# Mutating a minibinder against a DUF302 domain-containing protein

The target was a DUF302 domain-containing protein from Chloroflexota.

Target sequence: MFNEQVESLRSLHITHFTVEHVVVPSRYSFEEIITALEARVGVYGNWEIIPHQLAASKASWEDVSEKITPLIGESGFTTFVKMEQGLLLSLTGKPKRIVQYVLGNPMIGVMMIEEVPEAGLYIPPKLLVYEDYDRRAFVSYDRTASLLSQYQNEQLTQIAKLVDHKLDELAKAVTGNDIIATNDSGIN

Starting binder: GLSKKFKRKMYERFPDKIARLFIALHDGQEELDEDDVEFFISELDPENAKKMREFLEEMAGDDDDD

Co-folded model of the target and the binder:
């Protein structure tokens, strides 16, 4: 009994879980994906400015919504960070274009961390647009619900599935392709 | 986007969390996407799913009638 409790506590420090990793090959060029994506997502600007202003003014949720909603694009997302990871790679003699978008909706993010504060490790979600060395373009992301289901919180998982629906729709729209599931996640 | 009337009535008829989530997910769109809305409803408990369908039909009728 005493040893079983100690072993249970140690097993809680490290866990393993399955993630749904999405890679969507594009029918469009890298440049066309970027153009389509940026037409569909908003620009939030500096991550901390708006939340500090709203908190300092003790804004109502209506005030929060009025401030943030105009920054949300048609996809349901705004961009917090655009990280051009390929810039330094371009100096190595065989450039590949790679851009990571950190994107989401702060009003939804607050609802997720209300359920489980640790969800902040994985949100806002990240979406990668990249070329391989054959100049084929791809969009890739990990589904938020698969990352967050480890916390076994039904409301958090439901919100994350709604976010994933919009991520999937964005990925399909900007690549011109469907998302095809495989049983073994095999290499194709 | 969603009108002020739509948002006010949503808060009146649904739990705060459901109203906030629906508005956050859909207010940025020019028109409600039928697929997005059906997916949202599919994630609700049966009672709120029924209420949401009734609410959306009522609000669509208000916009079309006069």
């Amino acid at each position: 009994m005493f040893n079983e409790q100690v072993e249970s506590l140690r097993s809680l420090h490290i866990t393993h879980f399955t993630v749904e990793h999405v890679v969507v090959p594009s029918r469009y060029s890298f440049e066309e994906i970027i153009t389509a994506l940026e037409a569909r997502v908003g620009v939030y600007g500096n991550w901390e400015i708006i939340p500090h202003q709203l908190a300092a003014s003790k804004a109502s949720w209506e005030d929060v919504s009025e401030k943030i909603t105009p920054l949300i694009g048609e996809s349901g997302f705004t961009t917090f960070v655009k990280m051009e990871q390929g810039l330094l790679l371009s100096l190595t003699g065989k450039p590949k274009r790679i851009v990571q978008y950190v994107l989401g909706n702060p009003m939804i993010g607050v609802m997720m961390i209300e359920e489980v504060p640790e969800a902040g490790l994985y949100i806002p979600p990240k979406l990668l647009v990249y070329e391989d060395y054959d100049r084929r373009a791809f969009v890739s992301y990990d589904r938020t619900a698969s990352l967050l289901s480890q916390y076994q919180n039904e409301q958090l998982t439901q919100i994350a599935k709604l976010v994933d629906h919009k991520l999937d729709e964005l990925a399909k729209a900007v690549t011109g392709n469907d998302i095809i599931a495989t049983n073994d996640s095999g290499i194709n | 986007g969603l009108s002020k009337k739509f948002k006010r009535k949503m808060y009146e008829r649904f739990p705060d969390k459901i109203a906030r989530l629906f508005i956050a997910l859909h207010d940025g769109q020019e028109e409600l996407d039928e697929d997005d809305v059906e997916f949202f409803i599919s994630e609700l408990d049966p009672e709120n799913a029924k209420k949401m369908r009734e609410f959306l039909e009522e609000m669509a009728g208000d916009d079309d009638d006069d």

All structures and binding outcomes here were computed from modeled complexes, not measured.

## Step 1: Y11F, K17L, F40L

This variant was predicted to engage the target less strongly than the starting binder, which remained the template. On binder helix 2, Leu17 gave up lysine's salt bridge to the target's Glu115 and lay against its Met111 and Gln155. Leu40, like the original phenylalanine, touched target Leu162, while Phe11 lost tyrosine's faint contact with target Trp61. No single mutation could be blamed.

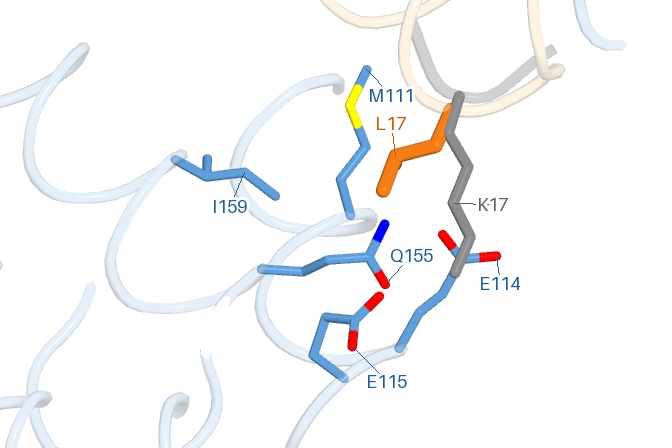
K17L near target Met111, Glu115 and Gln155, with the old side chain gray, the new one orange and target residues blue. Dashes in these pictures mark polar contacts in a single prediction; a bond that most other predictions lack is treated as absent in the text.

## Step 2: R20M, Q29D, F40V

Predicted affinity after these mutations stood far below the template's. No reliable binding arrangement emerged, so only the old contacts offered clues. Binder Arg20 had rested on target Trp61 and Met111 while pairing with Glu114, a salt bridge methionine cannot make. Valine also shrank the side chain that had met target Leu162, whereas binder Gln29 had only grazed the target.

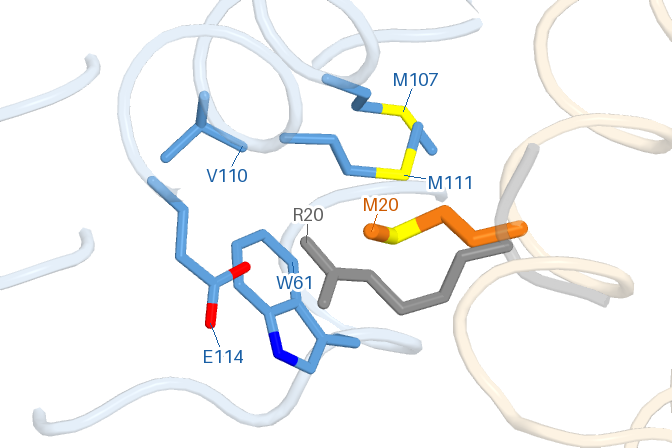
R20M near target Trp61, Met111 and Glu114.

## Step 3: L25Y

The computed effect of L25Y on binding was strongly favorable, and the variant became the template. Leu25, on binder helix 2, had nestled against target Ile108, Leu162 and Lys166. Tyrosine kept the last two and added a hydrogen bond to the backbone of Leu162. Nearby, binder Asp27 gained hydrogen bonds to target Thr69 and Asn105, plus contact with Ile72. The site probably suited a ring that could cover nonpolar surface while its hydroxyl reached the main chain.

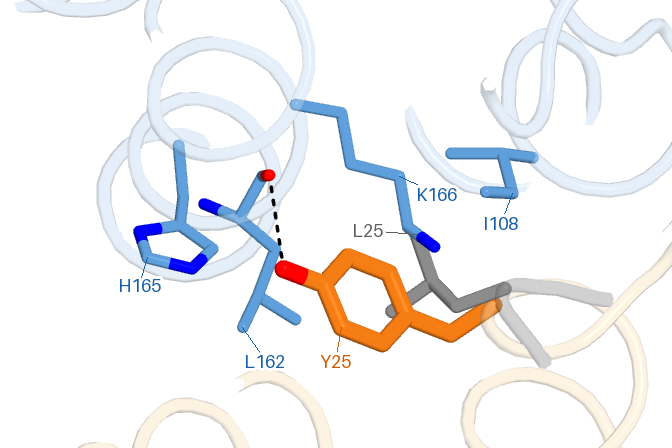
L25Y near target Ile108, Leu162 and Lys166.

## Step 4: K17F, H26F, G28H

With these mutations, the binder was expected to grip the target more tightly, and all three were carried into the template. Phe17 traded the salt bridge to target Glu115 for packing against Met111, Gln155 and Ile159. In the binder's loop, His28 settled onto target Ile72, Glu74 and Gly76, a stretch glycine had hardly reached. Position 26 made no lasting contact before or after.

Elsewhere, binder Lys4 paired with target Glu62 and binder Asp36 leaned on target Lys166, while helix 2 lost contacts with target Trp61 and Ile108. The added packing plausibly helped, but the credit belonged to the set.

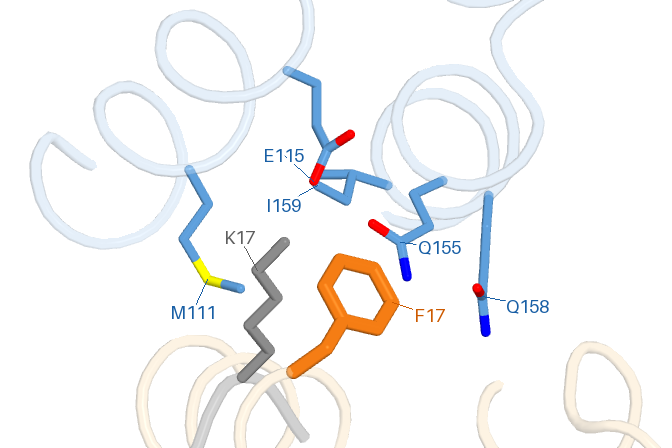
K17F near target Met111, Glu115, Gln155 and Ile159.

## Step 5: E43W

Set against the template, the E43W variant was a much weaker predicted binder. Glu43, on binder helix 3, had formed a salt bridge with target Lys161 and a backbone hydrogen bond with target Gln158. Tryptophan lost both and merely rested on Lys161, and binder Asp36 stopped packing against target Lys166. A bulky neutral ring was apparently a poor replacement for an acid facing a lysine.

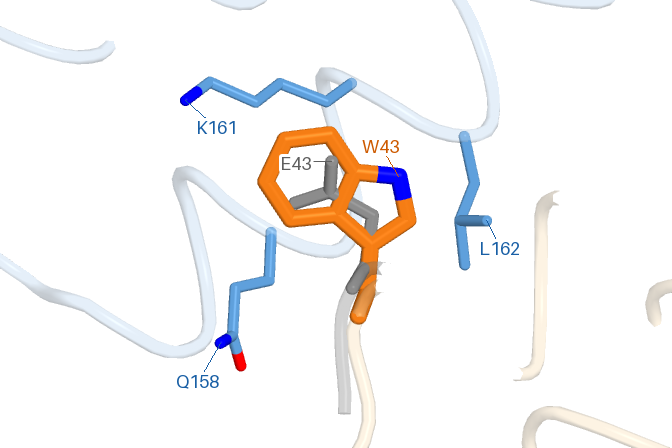
E43W near target Gln158, Lys161 and Leu162.

## Step 6: H28Y

The H28Y variant engaged the target about as strongly as the template in the model, and was not kept. Tyrosine covered target Ile72, Glu74 and Gly76 as histidine had, and added a hydrogen bond to Lys166. Binder Asp27, meanwhile, slipped off target Thr69. The changes may have canceled, or the new bond may have been worth little in competition with water.

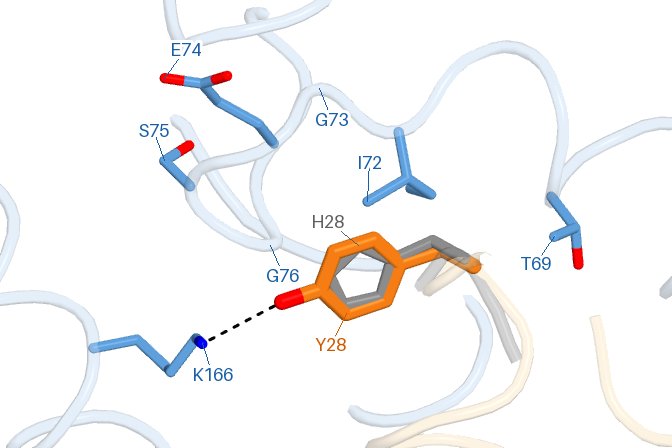
H28Y near target Ile72, Glu74, Gly76 and Lys166.

## Step 7: F17L, D27T, F39S

Modeled affinity after this trio fell far below the template's. Leu17 retained target Met111 and Gln155 but missed Ile159. On binder helix 3, Phe39 had spanned target Lys161, Leu162 and His165, whereas serine reached only His165. Thr27 added contact with target Met107, and the binder's Lys4 lost its salt bridge. New hydrogen bonds from Ser39 to target His165 and from Thr27 to target Thr69 seemingly could not offset the removal of two aromatic rings.

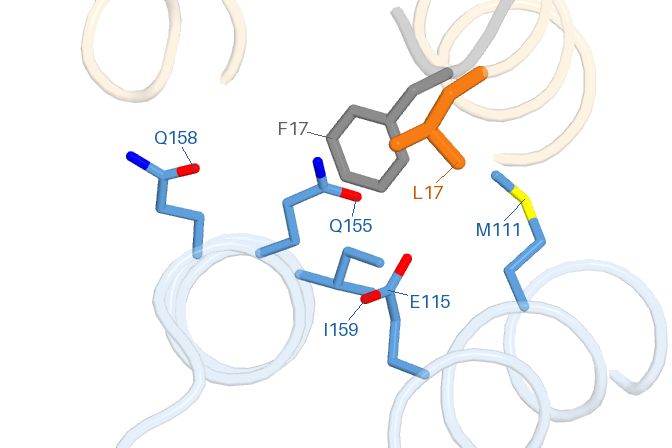
F17L near target Met111, Gln155 and Ile159.

## Step 8: K7E

The predicted effect of K7E was essentially neutral, so the template stayed. Lys7, on binder helix 1, had only brushed target Ser65, and glutamate found no steady partner. Charge probably mattered little this far out on the rim.

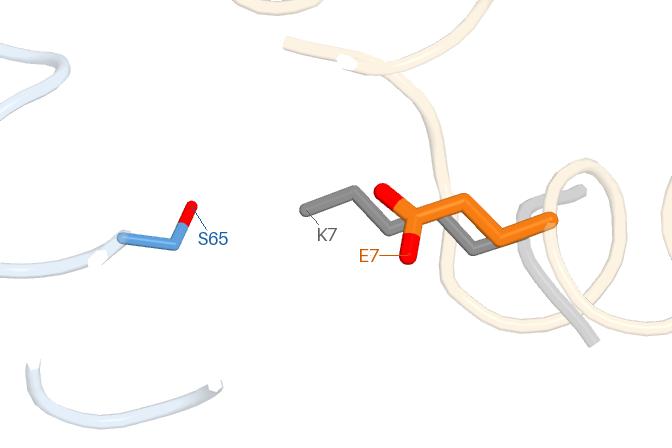
K7E near target Ser65.

## Step 9: F17K, F39V, E47K

Once these were made, the binder was expected to hold on about as tightly as the template, which was retained. Lys17 gave up phenylalanine's packing and restored the salt bridge to target Glu115. Val39 touched only target His165, and position 47 stayed clear of the target. Binder Arg20 regained target Trp61, and binder Leu21 and Ala24 regained target Ile108, although the Lys4 salt bridge and Asp36 packing from step 4 disappeared. The recovered contacts may have compensated, suggesting that neither phenylalanine was indispensable.

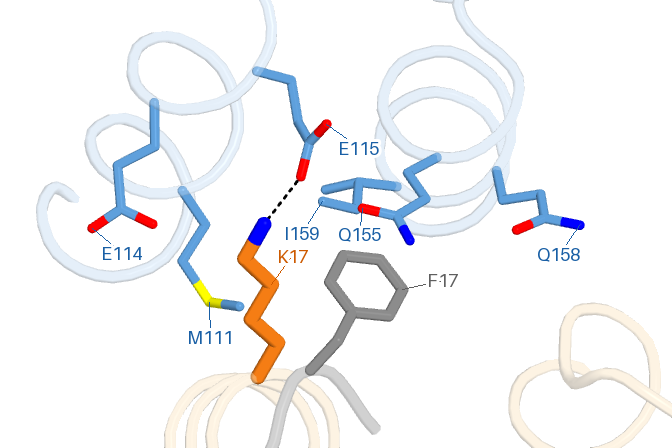
F17K near target Met111, Glu115, Gln155 and Ile159.

## Step 10: K7P

The K7P variant was a weaker predicted binder than the template. Proline made no lasting target contact, and the salt bridge from binder Lys4 to target Glu62 vanished. Since glutamate had been tolerated here, the likely problem was the backbone: proline lacks the amide hydrogen a helix needs and may have distorted helix 1.

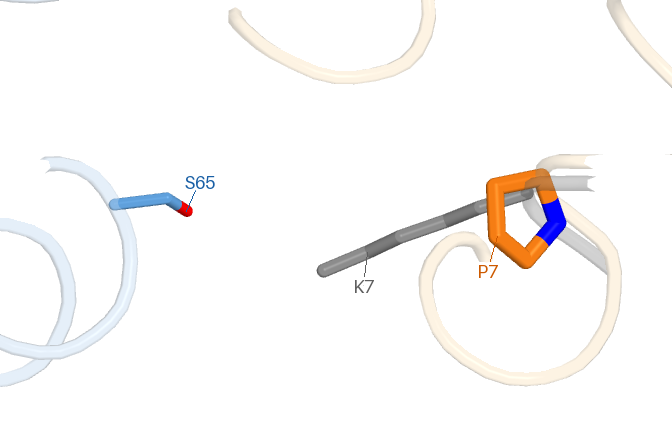
K7P near target Ser65.

## Step 11: D27E, F39P, E43I

This variant was computed to engage the target far less strongly than the template. Ile43 packed against target Gln158 and Leu162 but lost the salt bridge to Lys161. Pro39 kept only target His165 and may have bent binder helix 3, while the binder's Lys4 again lost its partner. Glu27 gained a hydrogen bond to target Ser65, apparently too little to compensate.

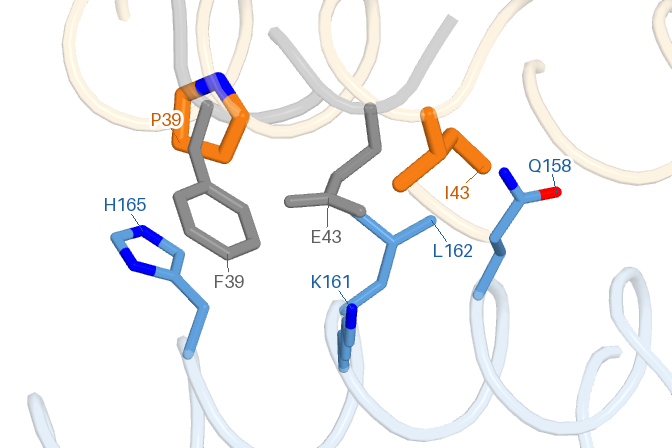
E43I and F39P near target Gln158, Lys161, Leu162 and His165.

## Step 12: R20Y, F39S, E43D

Predicted affinity after these mutations lay far below the template's, and the model could not place the binder with confidence. Tyr20 removed the charge that had paired with target Glu114, and Ser39 removed the ring over target Lys161, Leu162 and His165. Asp43 kept its charge but had less reach toward Lys161. Any of these could have contributed.

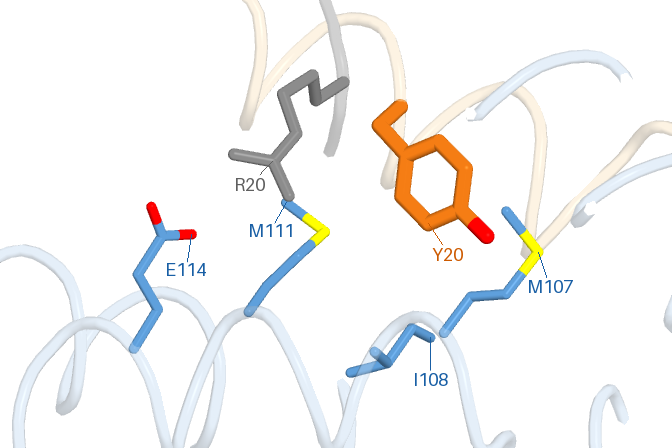
R20Y near target Met111 and Glu114.

## Step 13: H28F

The computed effect of H28F was about neutral, and His28 stayed. Phenylalanine lay across target Ile72, Glu74 and Gly76, as histidine had, and also touched Gly73. With three different rings faring alike, this loop position probably offered a flat packing surface, with polar groups optional.

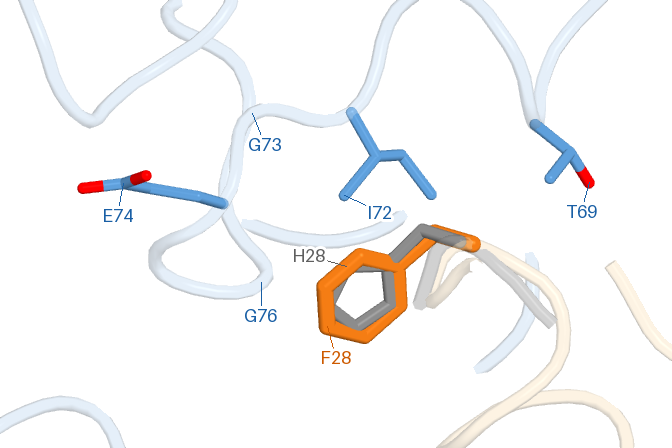
H28F near target Ile72, Gly73, Glu74 and Gly76.

## Step 14: L21H, H28A, D35G

With these in place, the binder was predicted to grip far more loosely than the template. His21 kept leucine's contacts with target Met111, Ile159 and Leu162, but burying a polar ring among such greasy neighbors was probably costly. Ala28 reached only target Ile72. Gly35, like aspartate, scarcely met target His165, though glycine may have loosened binder helix 3. These effects could not be separated.

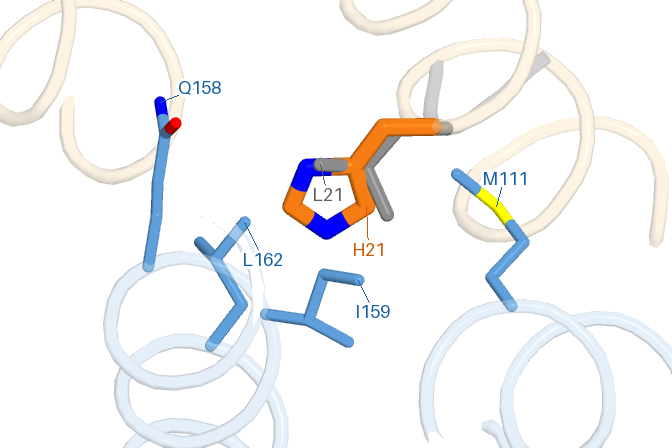
L21H near target Met111, Ile159 and Leu162.

## Step 15: F39L

Compared with the template, the F39L variant was a weaker binder in the model. Leucine kept target Leu162 and His165 but lost Lys161. Helix 2 gained contacts with target Trp61, Ile108 and Glu115, while the binder's Lys4 salt bridge and Asp36 packing were lost. Phenylalanine's broader face may have suited this template, but size alone was no explanation, since the smaller valine had been tolerated alongside other mutations in step 9.

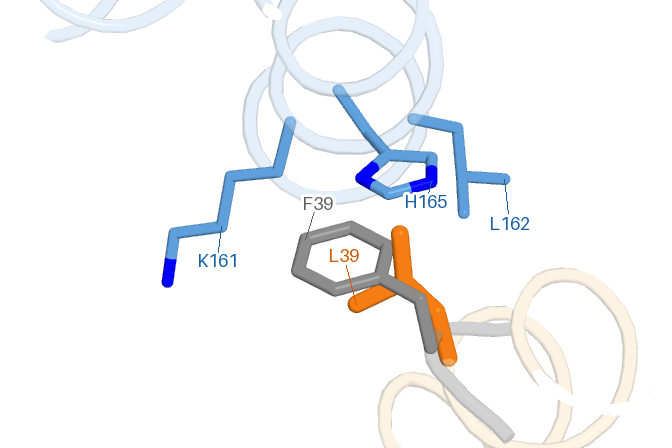
F39L near target Lys161, Leu162 and His165.

## The best design and what this target wants

The best design came from step 4 and carried K17F, L25Y, H26F and G28H. It was predicted to bind far better than the starting binder, with a confidently modeled interface.

Final binder: GLSKKFKRKMYERFPDFIARLFIAYFDHQEELDEDDVEFFISELDPENAKKMREFLEEMAGDDDDD

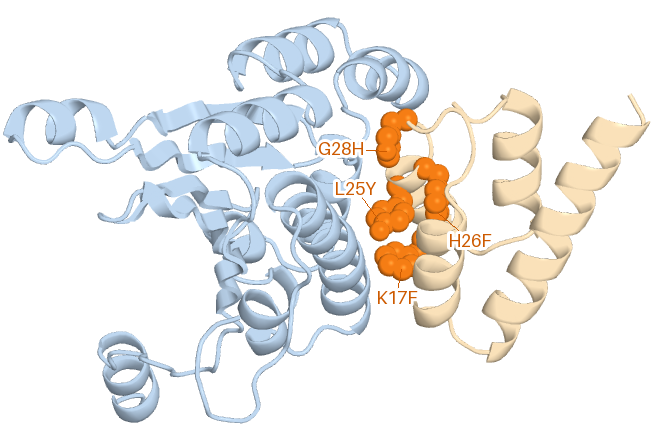
The whole final complex, with the target pale blue, the binder pale orange and side chains that differ from the start as orange spheres.

The predictions favored nonpolar coverage of the target's Met111, Ile159 and Leu162, supplied by binder Phe17, Leu21, Tyr25, Phe39 and Phe40. Tyr25, which also hydrogen-bonded to the target backbone, gave the clearest single gain. Histidine, tyrosine or phenylalanine served equally at binder position 28, against the target's Ile72 to Gly76 loop. Position 39 preferred phenylalanine to leucine, though lysine at 17 and valine at 39 were tolerated within one combination.

Around that core, the models favored complementary charges: binder Glu43 facing target Lys161, and probably binder Arg20 facing target Glu114. Binder Asp36 also paired with target Lys166, though it was never varied.

The predictions argued against tryptophan at binder position 43 and proline within helix 1. On the weaker evidence of combined mutations, they also discouraged replacing Arg20, putting a polar residue at 21, placing serine or proline at 39, and shrinking Phe40.